Side-chain preferences of an antibody Fv modelled against a DUF4258 domain-containing protein

The surface that the antibody Fv covers on this DUF4258 domain-containing protein is made of largely hydrophobic strand residues, a helical stretch bearing aromatic side chains, and loops rich in charge. Every structure described here, like every effect on binding, is predicted by computation and has not been measured.

Target sequence: MKDNIYFKVKTPLYKEIRITKEYWDFVKTVKHPNMEGKEKEIIKTLKDPEFIRKSNKDERVYLYYKSTGNRYICVACKHLNGEGFIITTYITDRLKEGEEIWRKSY

Starting Fv: VH: QVQLVQSGAEVKKPGASVKVSCKASGYTFTDYNIHWVRQAPGQGLEWMGYIDPENGDTKYNEKFRGKATMTSDTSASTAYMELSSLRSDDTAVYYCARDLGYDPELAYWGQGTTVTVSS VL: DIVMTQSPSTLSASVGDRVTITCKASQDIDFFLAWYQQKPGKAPKLLISDIDRLRSGVPSRFSGSGSGTEFTLTISSLQPDDFATYFCQQAYGIPTTFGQGTKLEIK

Predicted structure:
């Protein structure tokens, strides 16, 4: 068992996405400080996204989106064989890249 | 095809400055960061920092803060790195490199610019 | 800073040999490990991302493995073109850092 896993979520793409505590500290202090305290929203975005885009920049990267007010939470994840990990997360009003490959059925 | 072409070799005296250019082609210049990497003679690779050409934001390795200044000119698809107050131990090959967008994995490299600092 | 330590510093081997280069990180870097090849007078070339993912155009005789703090680059059957210096890189933290390099000399 990895001693430093902060949280782990299975997504609709059947990927188990995780992040370590140390890497979460890096994301929330260096990459996107406004994401501090939003762990529950990030987990919901991975577990029950509204849509998922495959990155045009890096074929290993998938962008999970869920609405939050009039904006979106994006969780960018790198997918490996059956598992993956969060590389960054942010709140955005723009869908700047990627091609939609999955959408929630209502 | 992605290509990074750097300016030519420079010979400088201690105390001078040098500005190295890195012209990008084959992709949308503002979509990816441009990194700078130093390699002293017979030594390994040392990351100096990057610039985001979309907004001009920079991130420096603390070791090079105040020594290196990274800028870009979006209209010319060119990144620059200026080294100030040159010393003999600044003698090295300086590379520009483009990442993959989400990680500092450096997939595309310039040919390198040799900077020699001697009296 | 995260320190990446490579071993050996120099490796001599013959064409056809299987060689292994080791890279050790001063802390757990998860999957954020890349390998580069550099030939004399040339820029580094990215060979492997994410520990074991070969970049397009890299020969299949190259492979990567490892986890946590210890990683290996393996060349299964050395070719004359493989004479070079090899570097590992952690892409986990800032600054990103490289190992000191392993010079592979072919006899």
């Amino acid at each position: 068992m990895k001693d430093n896993i902060y949280f782990k979520v299975k997504t609709p793409l059947y990927k188990e996405i995780r992040i370590t505590k140390e890497y979460w500290d890096f994301v929330k202090t260096v990459k996107h400080p406004n994401m501090e305290g939003k762990e529950k929203e990030i987990i919901k975005t991975l577990k029950d996204p509204e849509f998922i885009r495959k990155s045009n920049k890096d074929e290993r990267v998938y962008l999970y989106y869920k609405s939050t007010g009039n904006r979106y939470i994006c969780v960018a994840c790198k997918h490996l064989n059956g598992e993956g990990f969060i590389i960054t997360t942010y709140i955005t009003d723009r869908l700047k890249e990627g091609e939609e490959i999955w959408r929630k059925s209502y | 095809q992605v290509q990074l072409v750097q300016s030519g070799a420079e010979v400088k005296k201690p105390g001078a400055s040098v500005k190295v250019s890195c012209k990008a082609s084959g992709y949308t210049f503002t979509d990816y960061n441009i990194h700078w990497v130093r390699q002293a003679p017979g030594q390994g690779l040392e990351w100096m920092g990057y610039i985001d050409p979309e907004n001009g934001d920079t991130k420096y390795n603390e070791k090079f803060r105040g020594k290196a200044t990274m800028t870009s000119d979006t209209s010319a698809s060119t990144a620059y790195m200026e080294l100030s107050s040159l010393r003999s131990d600044d003698t090295a090959v300086y590379y520009c490199a483009r990442d993959l967008g989400y990680d500092p994995e450096l997939a595309y490299w310039g040919q390198g610019t040799t900077v020699t600092v001697s009296s | 800073d995260i320190v990446m330590t490579q071993s050996p510093s120099t490796l001599s081997a013959s064409v056809g040999d299987r060689v292994t280069i080791t890279c050790k990180a001063s802390q757990d870097i998860d999957f954020f490990l890349a390998w580069y090849q550099q030939k004399p007078g040339k820029a580094p070339k990215l060979l492997i991302s994410d520990i074991d993912r070969l970049r397009s155009g890299v020969p299949s005789r190259f492979s990567g493995s490892g986890s946590g703090t210890e990683f290996t680059l393996t060349i299964s059957s050395l070719q004359p073109d493989d004479f070079a210096t090899y570097f590992c890189q952690q892409a986990y933290g800032i600054p990103t850092t490289f190992g000191q390099g392993t010079k592979l000399e072919i006899k």

Binder residues are marked HC or LC for the heavy or light chain, and unmarked residues belong to the target. Numbering is sequential along each chain and follows no antibody scheme. Each variant is made from, and compared with, the reference: the best design so far, initially the starting Fv.

HC Y32R/LC Y92F comes out far behind in the prediction. In the reference, HC Tyr32 of CDR-H1 rests against Lys57, while LC Tyr92 of CDR-L3 lies on Tyr23 and hydrogen-bonds to its backbone and to Thr20. The variant cannot be placed reliably on the target. Arginine may repel Lys57, and phenylalanine lacks a hydroxyl for hydrogen bonding, so either edit could be responsible.

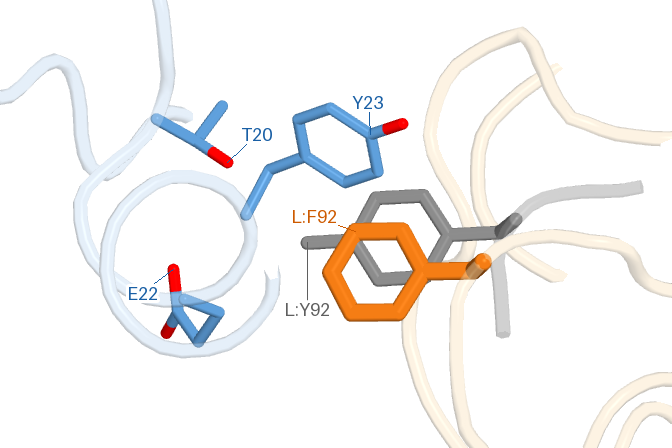
LC Y92F is shown with the old side chain in gray, the new one in orange, and target residues Thr20, Glu22 and Tyr23 in blue. The close-ups each come from a single predicted structure, whose polar contacts are dashed; the text counts only contacts that most of the models share.

LC F31R/D50Y is predicted to impair binding severely. LC Phe31 of CDR-L1 covers Leu80, Glu83 and Phe85 on the strands, and LC Asp50 of CDR-L2 forms salt bridges with Arg60 and Lys78. No dependable complex emerges, plausibly because a charge arrives on a mostly nonpolar patch while the basic pair loses an acidic partner.

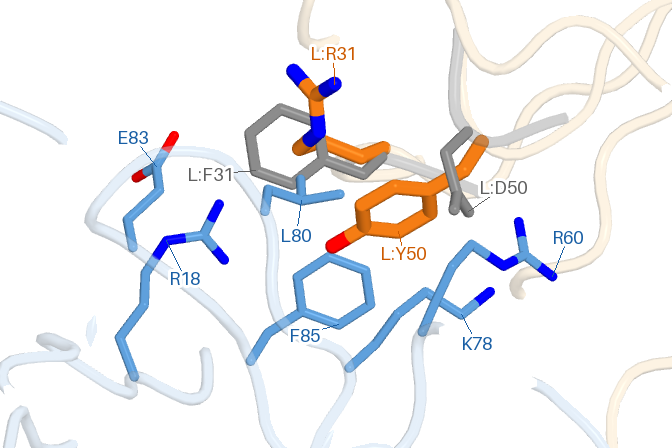
LC D50Y and F31R are laid onto the reference pose beside target Arg60, Lys78, Leu80 and Phe85.

HC Y102R/LC Y92N gives a large predicted loss. HC Tyr102 of CDR-H3 nestles among Lys57, Val61, Leu63, Ala76 and Ile87 and hydrogen-bonds to Glu97. The variant's position is uncertain, but arginine seems ill suited to this mainly aliphatic site, and asparagine is probably too small to cover Tyr23 as LC Tyr92 does.

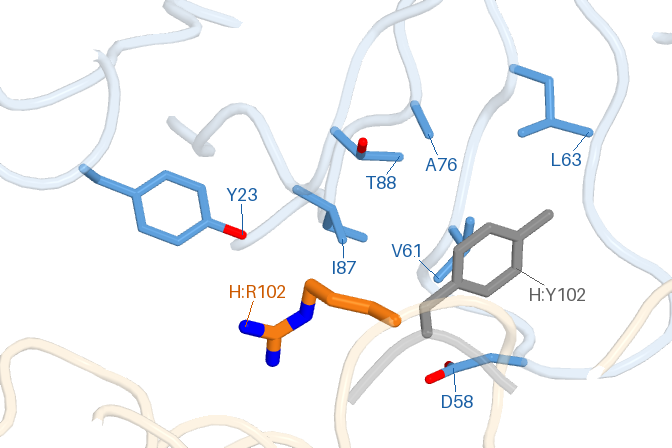
HC Y102R is shown with target Val61, Leu63, Ala76 and Ile87.

HC L100D/LC D30E/F32Y scores far below the reference. Before the edits, HC Leu100 of CDR-H3 grazes Lys57, Asp58 and Arg60; in CDR-L1, LC Asp30 pairs with Lys2 and Arg18, and LC Phe32 sits against Tyr23, Phe85 and Ile87. Burying a hydroxyl among these hydrophobic residues could be costly, although without a trustworthy model the cause remains open.

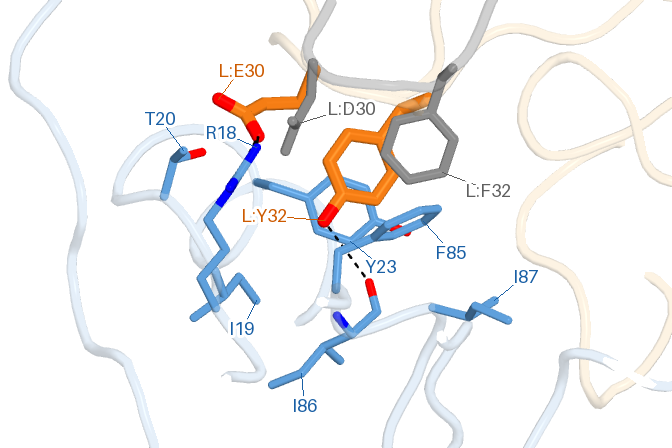
LC F32Y and D30E appear with target Arg18, Tyr23, Phe85 and Ile87.

With HC Y102T/LC F31H, predicted binding is sharply reduced. The Fv finds no well-defined orientation. Threonine would fill much less of the space beside Val61 and Leu63 than tyrosine, and histidine would offer Leu80 and Phe85 a smaller, more polar ring than phenylalanine.

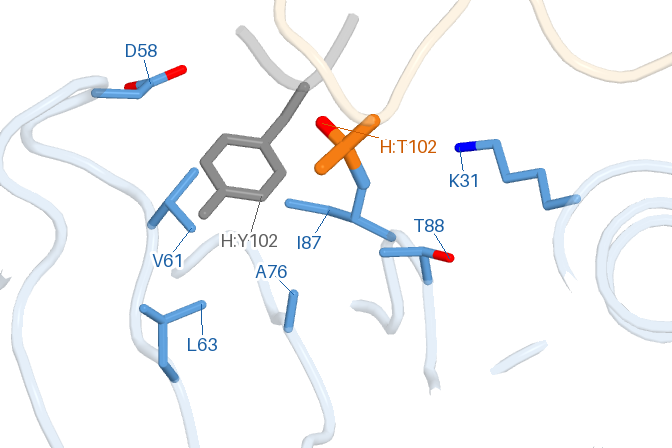
HC Y102T is drawn among target Val61, Leu63, Ala76 and Ile87.

HC Y102Q/LC F31N/S49Q falls far behind in the prediction. Amides replace the same aromatic rings, presumably giving up their hydrophobic contact with the strands, and the model is again unreliable. LC Ser49, a framework residue, only brushes Arg60, and the effect of enlarging it cannot be separated from the rest.

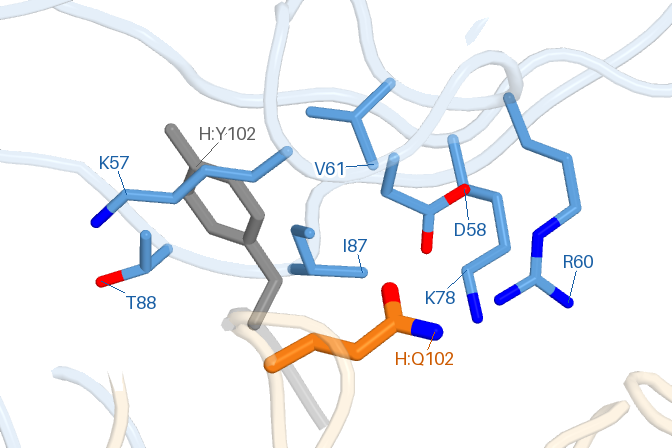
HC Y102Q is superimposed on the reference pose near target Lys57, Val61 and Ile87.

For HC E105P/LC D50L, the predicted loss is large. HC Glu105 of CDR-H3 and LC Asp50 both form salt bridges with Arg60, and the latter also engages Lys78. The variant has no credible placement, which may reflect the missing negative charges or a loop constrained by proline.

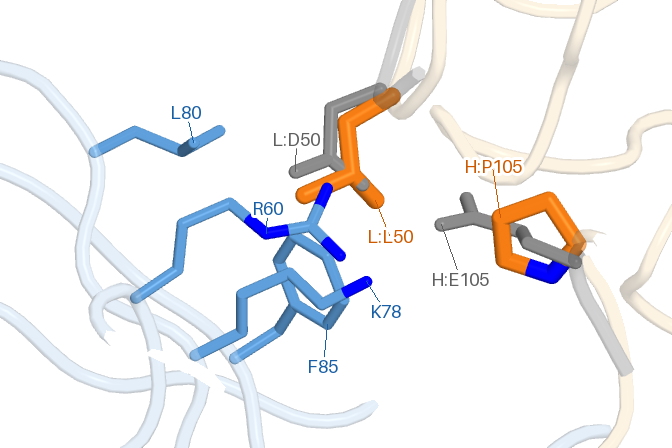
LC D50L and HC E105P are overlaid on the reference pose with target Arg60, Lys78 and Leu80.

LC D30V/I94L comes out ahead in the prediction and becomes the reference. LC Val30 exchanges the salt bridges to Lys2 and Arg18 for nonpolar contact with Phe85, while LC Leu94 of CDR-L3 meets Phe26, as isoleucine does. Elsewhere, LC Gln27 gains a hydrogen bond to Glu22, LC Phe31 reaches Lys78, and HC Glu54 loses its salt bridge to Lys96. A closer hydrophobic fit at either edited position could account for the gain.

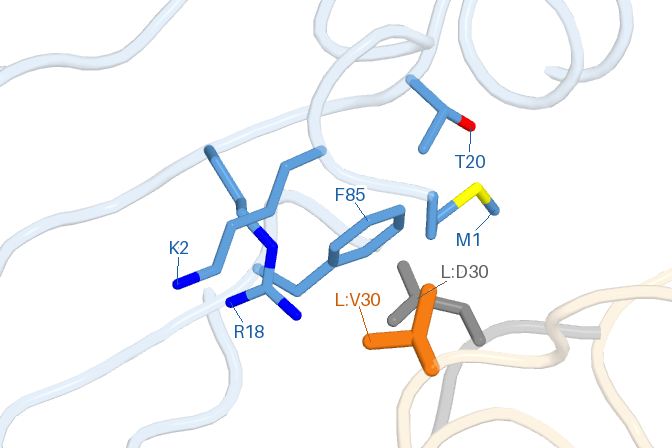
LC D30V is shown beside target Lys2, Arg18 and Phe85.

LC V30I/L94I leaves predicted binding essentially unchanged, and the reference stands. The isoleucines keep the contacts with Phe85 and Phe26, respectively, as expected of exchanges among similar aliphatic side chains.

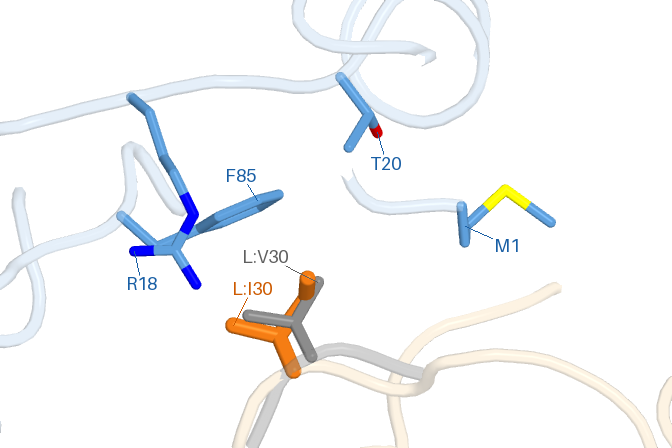
LC V30I appears with target Arg18, Thr20 and Phe85.

LC F31M/D50G/R53S is predicted to impair binding greatly. In this reference, LC Phe31 lies over Lys78, Leu80, Gly84 and Phe85, LC Asp50 pairs with Lys78, and LC Arg53 of CDR-L2 pairs with Asp58. No bound arrangement is convincing, perhaps because a flexible chain replaces a flat ring just as CDR-L2 loses these charged groups.

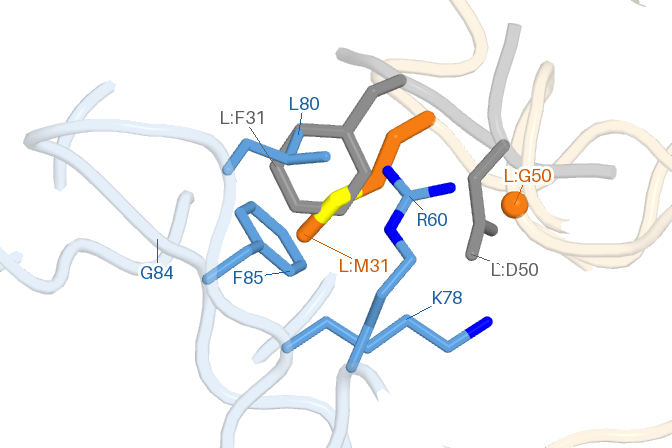
LC F31M and D50G are drawn with target Arg60, Lys78, Leu80 and Phe85.

With HC L100D/D103T/LC R53Y, predicted binding is improved, and all three edits are carried forward. LC Tyr53 lies along Glu59 and Arg60 as arginine does, giving up the salt bridge to Asp58 but hydrogen-bonding to Glu59 and removing a positive charge beside Arg60. HC Thr103 makes no lasting contact, shedding both the aspartate's salt bridge to Lys78 and its proximity to Asp58. HC Tyr102 gains a hydrogen bond to Ser55, and LC Tyr92 settles against Glu22. Relief of repulsion may contribute, although HC Asp100, replacing a leucine that skims Lys57, brings a new negative charge near Asp58.

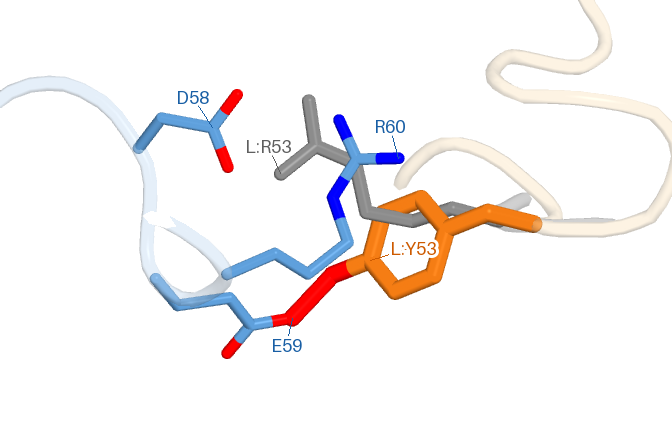
LC R53Y is shown alongside target Asp58, Glu59 and Arg60.

HC Y102N/LC L94W scores far below the new reference. Asparagine is unlikely to span the site that HC Tyr102 occupies between Ser55 and the aliphatic strand residues, and tryptophan may be too bulky where leucine meets Phe26. The modelled complex is too uncertain to distinguish these explanations.

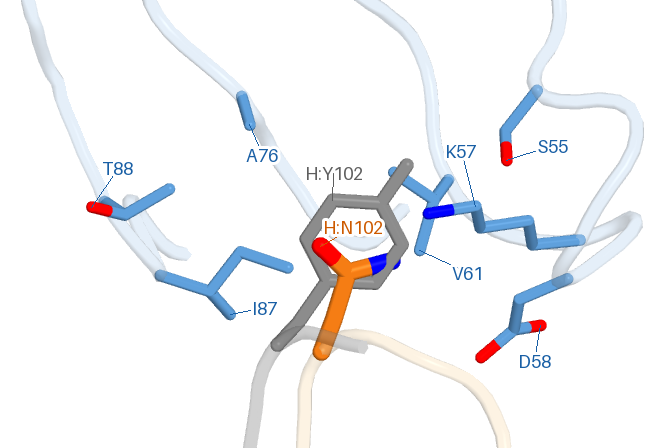
HC Y102N appears among target Ser55, Lys57, Val61, Ala76 and Ile87.

HC Y32I/LC D50S brings a large predicted loss. HC Ile32 still touches Lys57, but the neighbouring HC Asp31 loses its backbone hydrogen bond to that residue. LC Ser50 hydrogen-bonds to Lys78 in place of the salt bridges to Arg60 and Lys78, probably a weak substitute for a charge. LC Arg55 no longer sits near the like-charged Arg60, which evidently does not compensate.

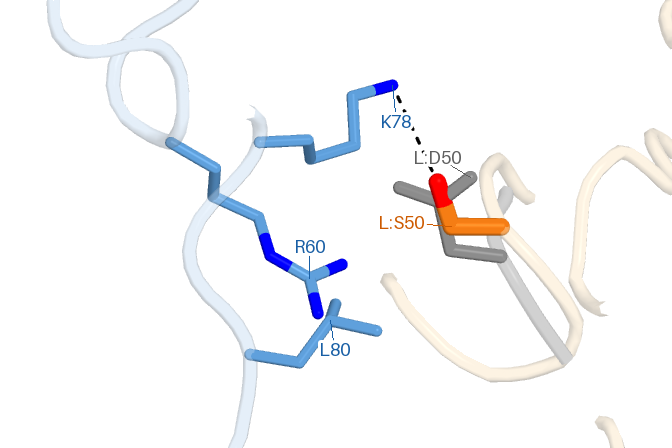
LC D50S is drawn with target Arg60, Lys78 and Leu80.

HC D31E/LC Q27I/Y92R comes out behind in the prediction. HC Glu31 of CDR-H1 preserves the backbone hydrogen bond to Lys57, whereas LC Ile27 of CDR-L1 cannot keep glutamine's bond to Glu22. LC Arg92 stays against Tyr23 and bonds to the backbone of Glu22, but loses the bond to Thr20. The light-chain edits therefore seem the likelier cause.

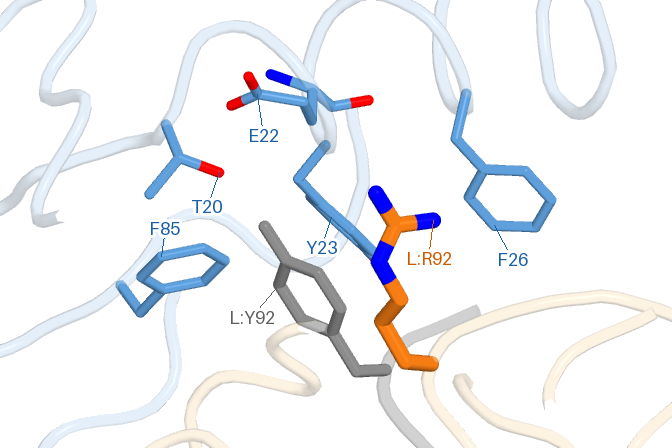
LC Y92R is shown with target Thr20, Glu22 and Tyr23.

LC D50E/R55Q is predicted to impair binding. LC Glu50 retains the salt bridges to Arg60 and Lys78, but its longer side chain also comes close to Asp58. LC Gln55, also in CDR-L2, removes a positive charge near Arg60 and makes no stable contact. The length of the acid may matter, though the contacts explain this result only weakly.

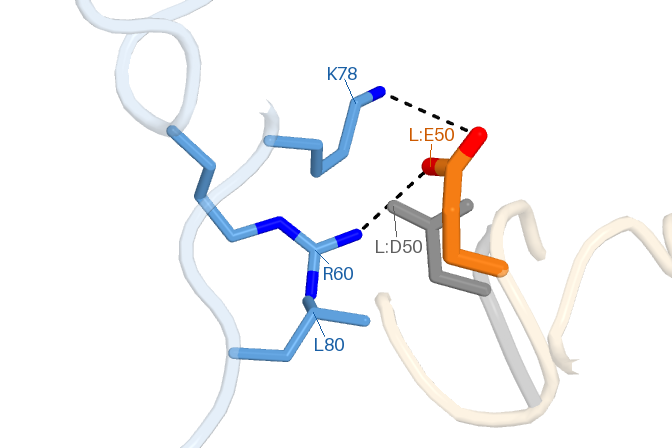
LC D50E appears beside target Arg60, Lys78 and Leu80.

LC V30I/L94I, now applied to the current reference, scores below it. The contacts with Phe85 and Phe26 again persist, so they do not explain why edits that are neutral in the earlier background carry a cost in this one.

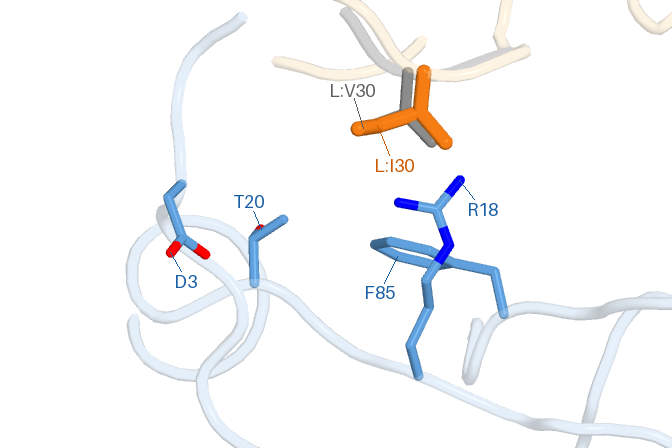
LC V30I is drawn with target Asp3, Arg18, Thr20 and Phe85.

HC D100N/LC V30D yields a predicted gain and becomes the reference. HC Asn100 removes the negative charge beside Asp58 and lightly touches Lys57, while LC Asp30 trades contact with Phe85 for a salt bridge to Arg18. Elsewhere, HC Glu54 pairs with Arg94, LC Phe31 shifts from Lys78 to Glu83, LC Asp50 approaches Asp58, and LC Tyr92 loses its bond to Thr20. Better charge matching is a reasonable inference, but opposite exchanges at LC position 30 each accompany a gain, so neither residue is established as preferable there.

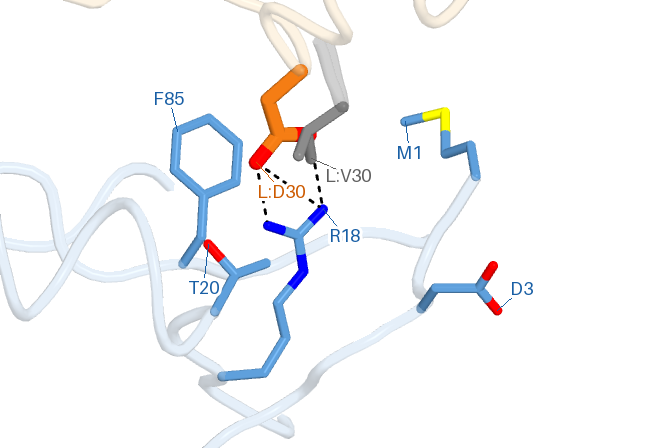
LC V30D is shown near target Arg18, Thr20 and Phe85.

With HC Y32W/LC F31E, predicted binding is greatly reduced. HC Trp32 maintains the contact with Lys57. LC Glu31 still touches Phe85 and forms a salt bridge with Arg18, but leaves Leu80 and Glu83, and LC Tyr92 loses a hydrogen bond to Glu22. The new ion pair appears not to replace the aromatic cover, although the bulkier tryptophan may share the cost.

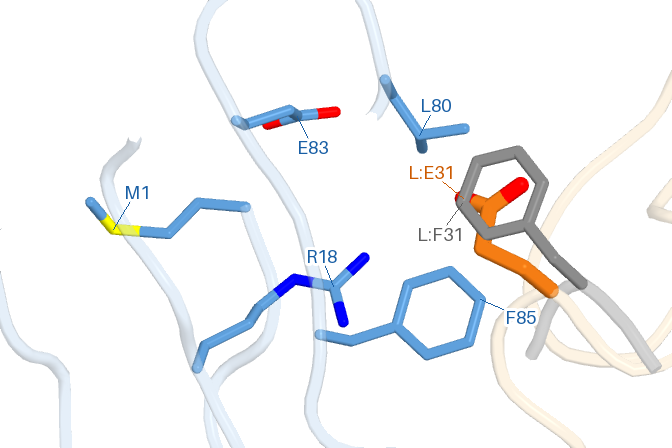
LC F31E appears with target Arg18, Leu80, Glu83 and Phe85.

The best design of the series is the reference produced by HC D100N/LC V30D. It differs from the starting Fv by HC L100N/D103T/LC R53Y/I94L, comes out far ahead of it in the prediction, and has a confidently modelled interface.

Its sequence is: VH: QVQLVQSGAEVKKPGASVKVSCKASGYTFTDYNIHWVRQAPGQGLEWMGYIDPENGDTKYNEKFRGKATMTSDTSASTAYMELSSLRSDDTAVYYCARDNGYTPELAYWGQGTTVTVSS VL: DIVMTQSPSTLSASVGDRVTITCKASQDIDFFLAWYQQKPGKAPKLLISDIDYLRSGVPSRFSGSGSGTEFTLTISSLQPDDFATYFCQQAYGLPTTFGQGTKLEIK

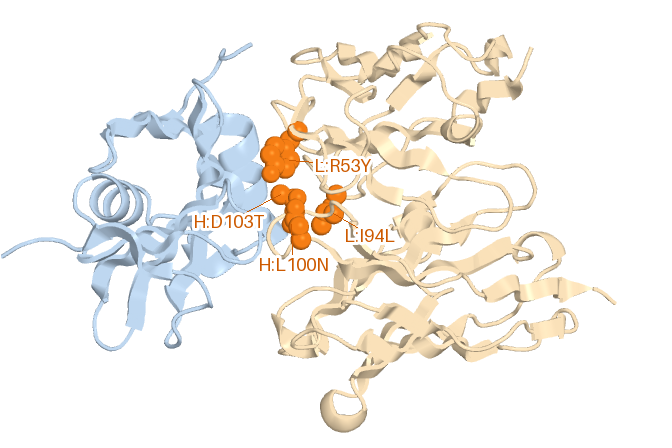
The whole final complex is shown with the target in pale blue, the binder in pale orange, and side chains that differ from the start as orange spheres.

Because every variant combines edits, the preferences of this target are inferred from patterns. The predictions favor aromatic side chains over its hydrophobic strands: HC Tyr102 among Val61, Leu63, Ala76 and Ile87, LC Phe31 on Leu80 and Phe85, and, on thinner evidence, LC Phe32 against Tyr23, Phe85 and Ile87. They also favor a short acid, LC Asp50, facing Arg60 and Lys78, with LC Tyr92 on the helix and HC Tyr32 against Lys57. Around this core, they lean towards LC Leu94 on Phe26 and towards neutral residues near the mixed charges of the Lys57 to Arg60 loop, namely HC Asn100, HC Thr103 and LC Tyr53, while LC position 30 accommodates aspartate or valine. The changes they disfavor are replacing the central rings with smaller, polar or charged side chains and removing the charge of LC Asp50, even where a new hydrogen bond or salt bridge forms in exchange.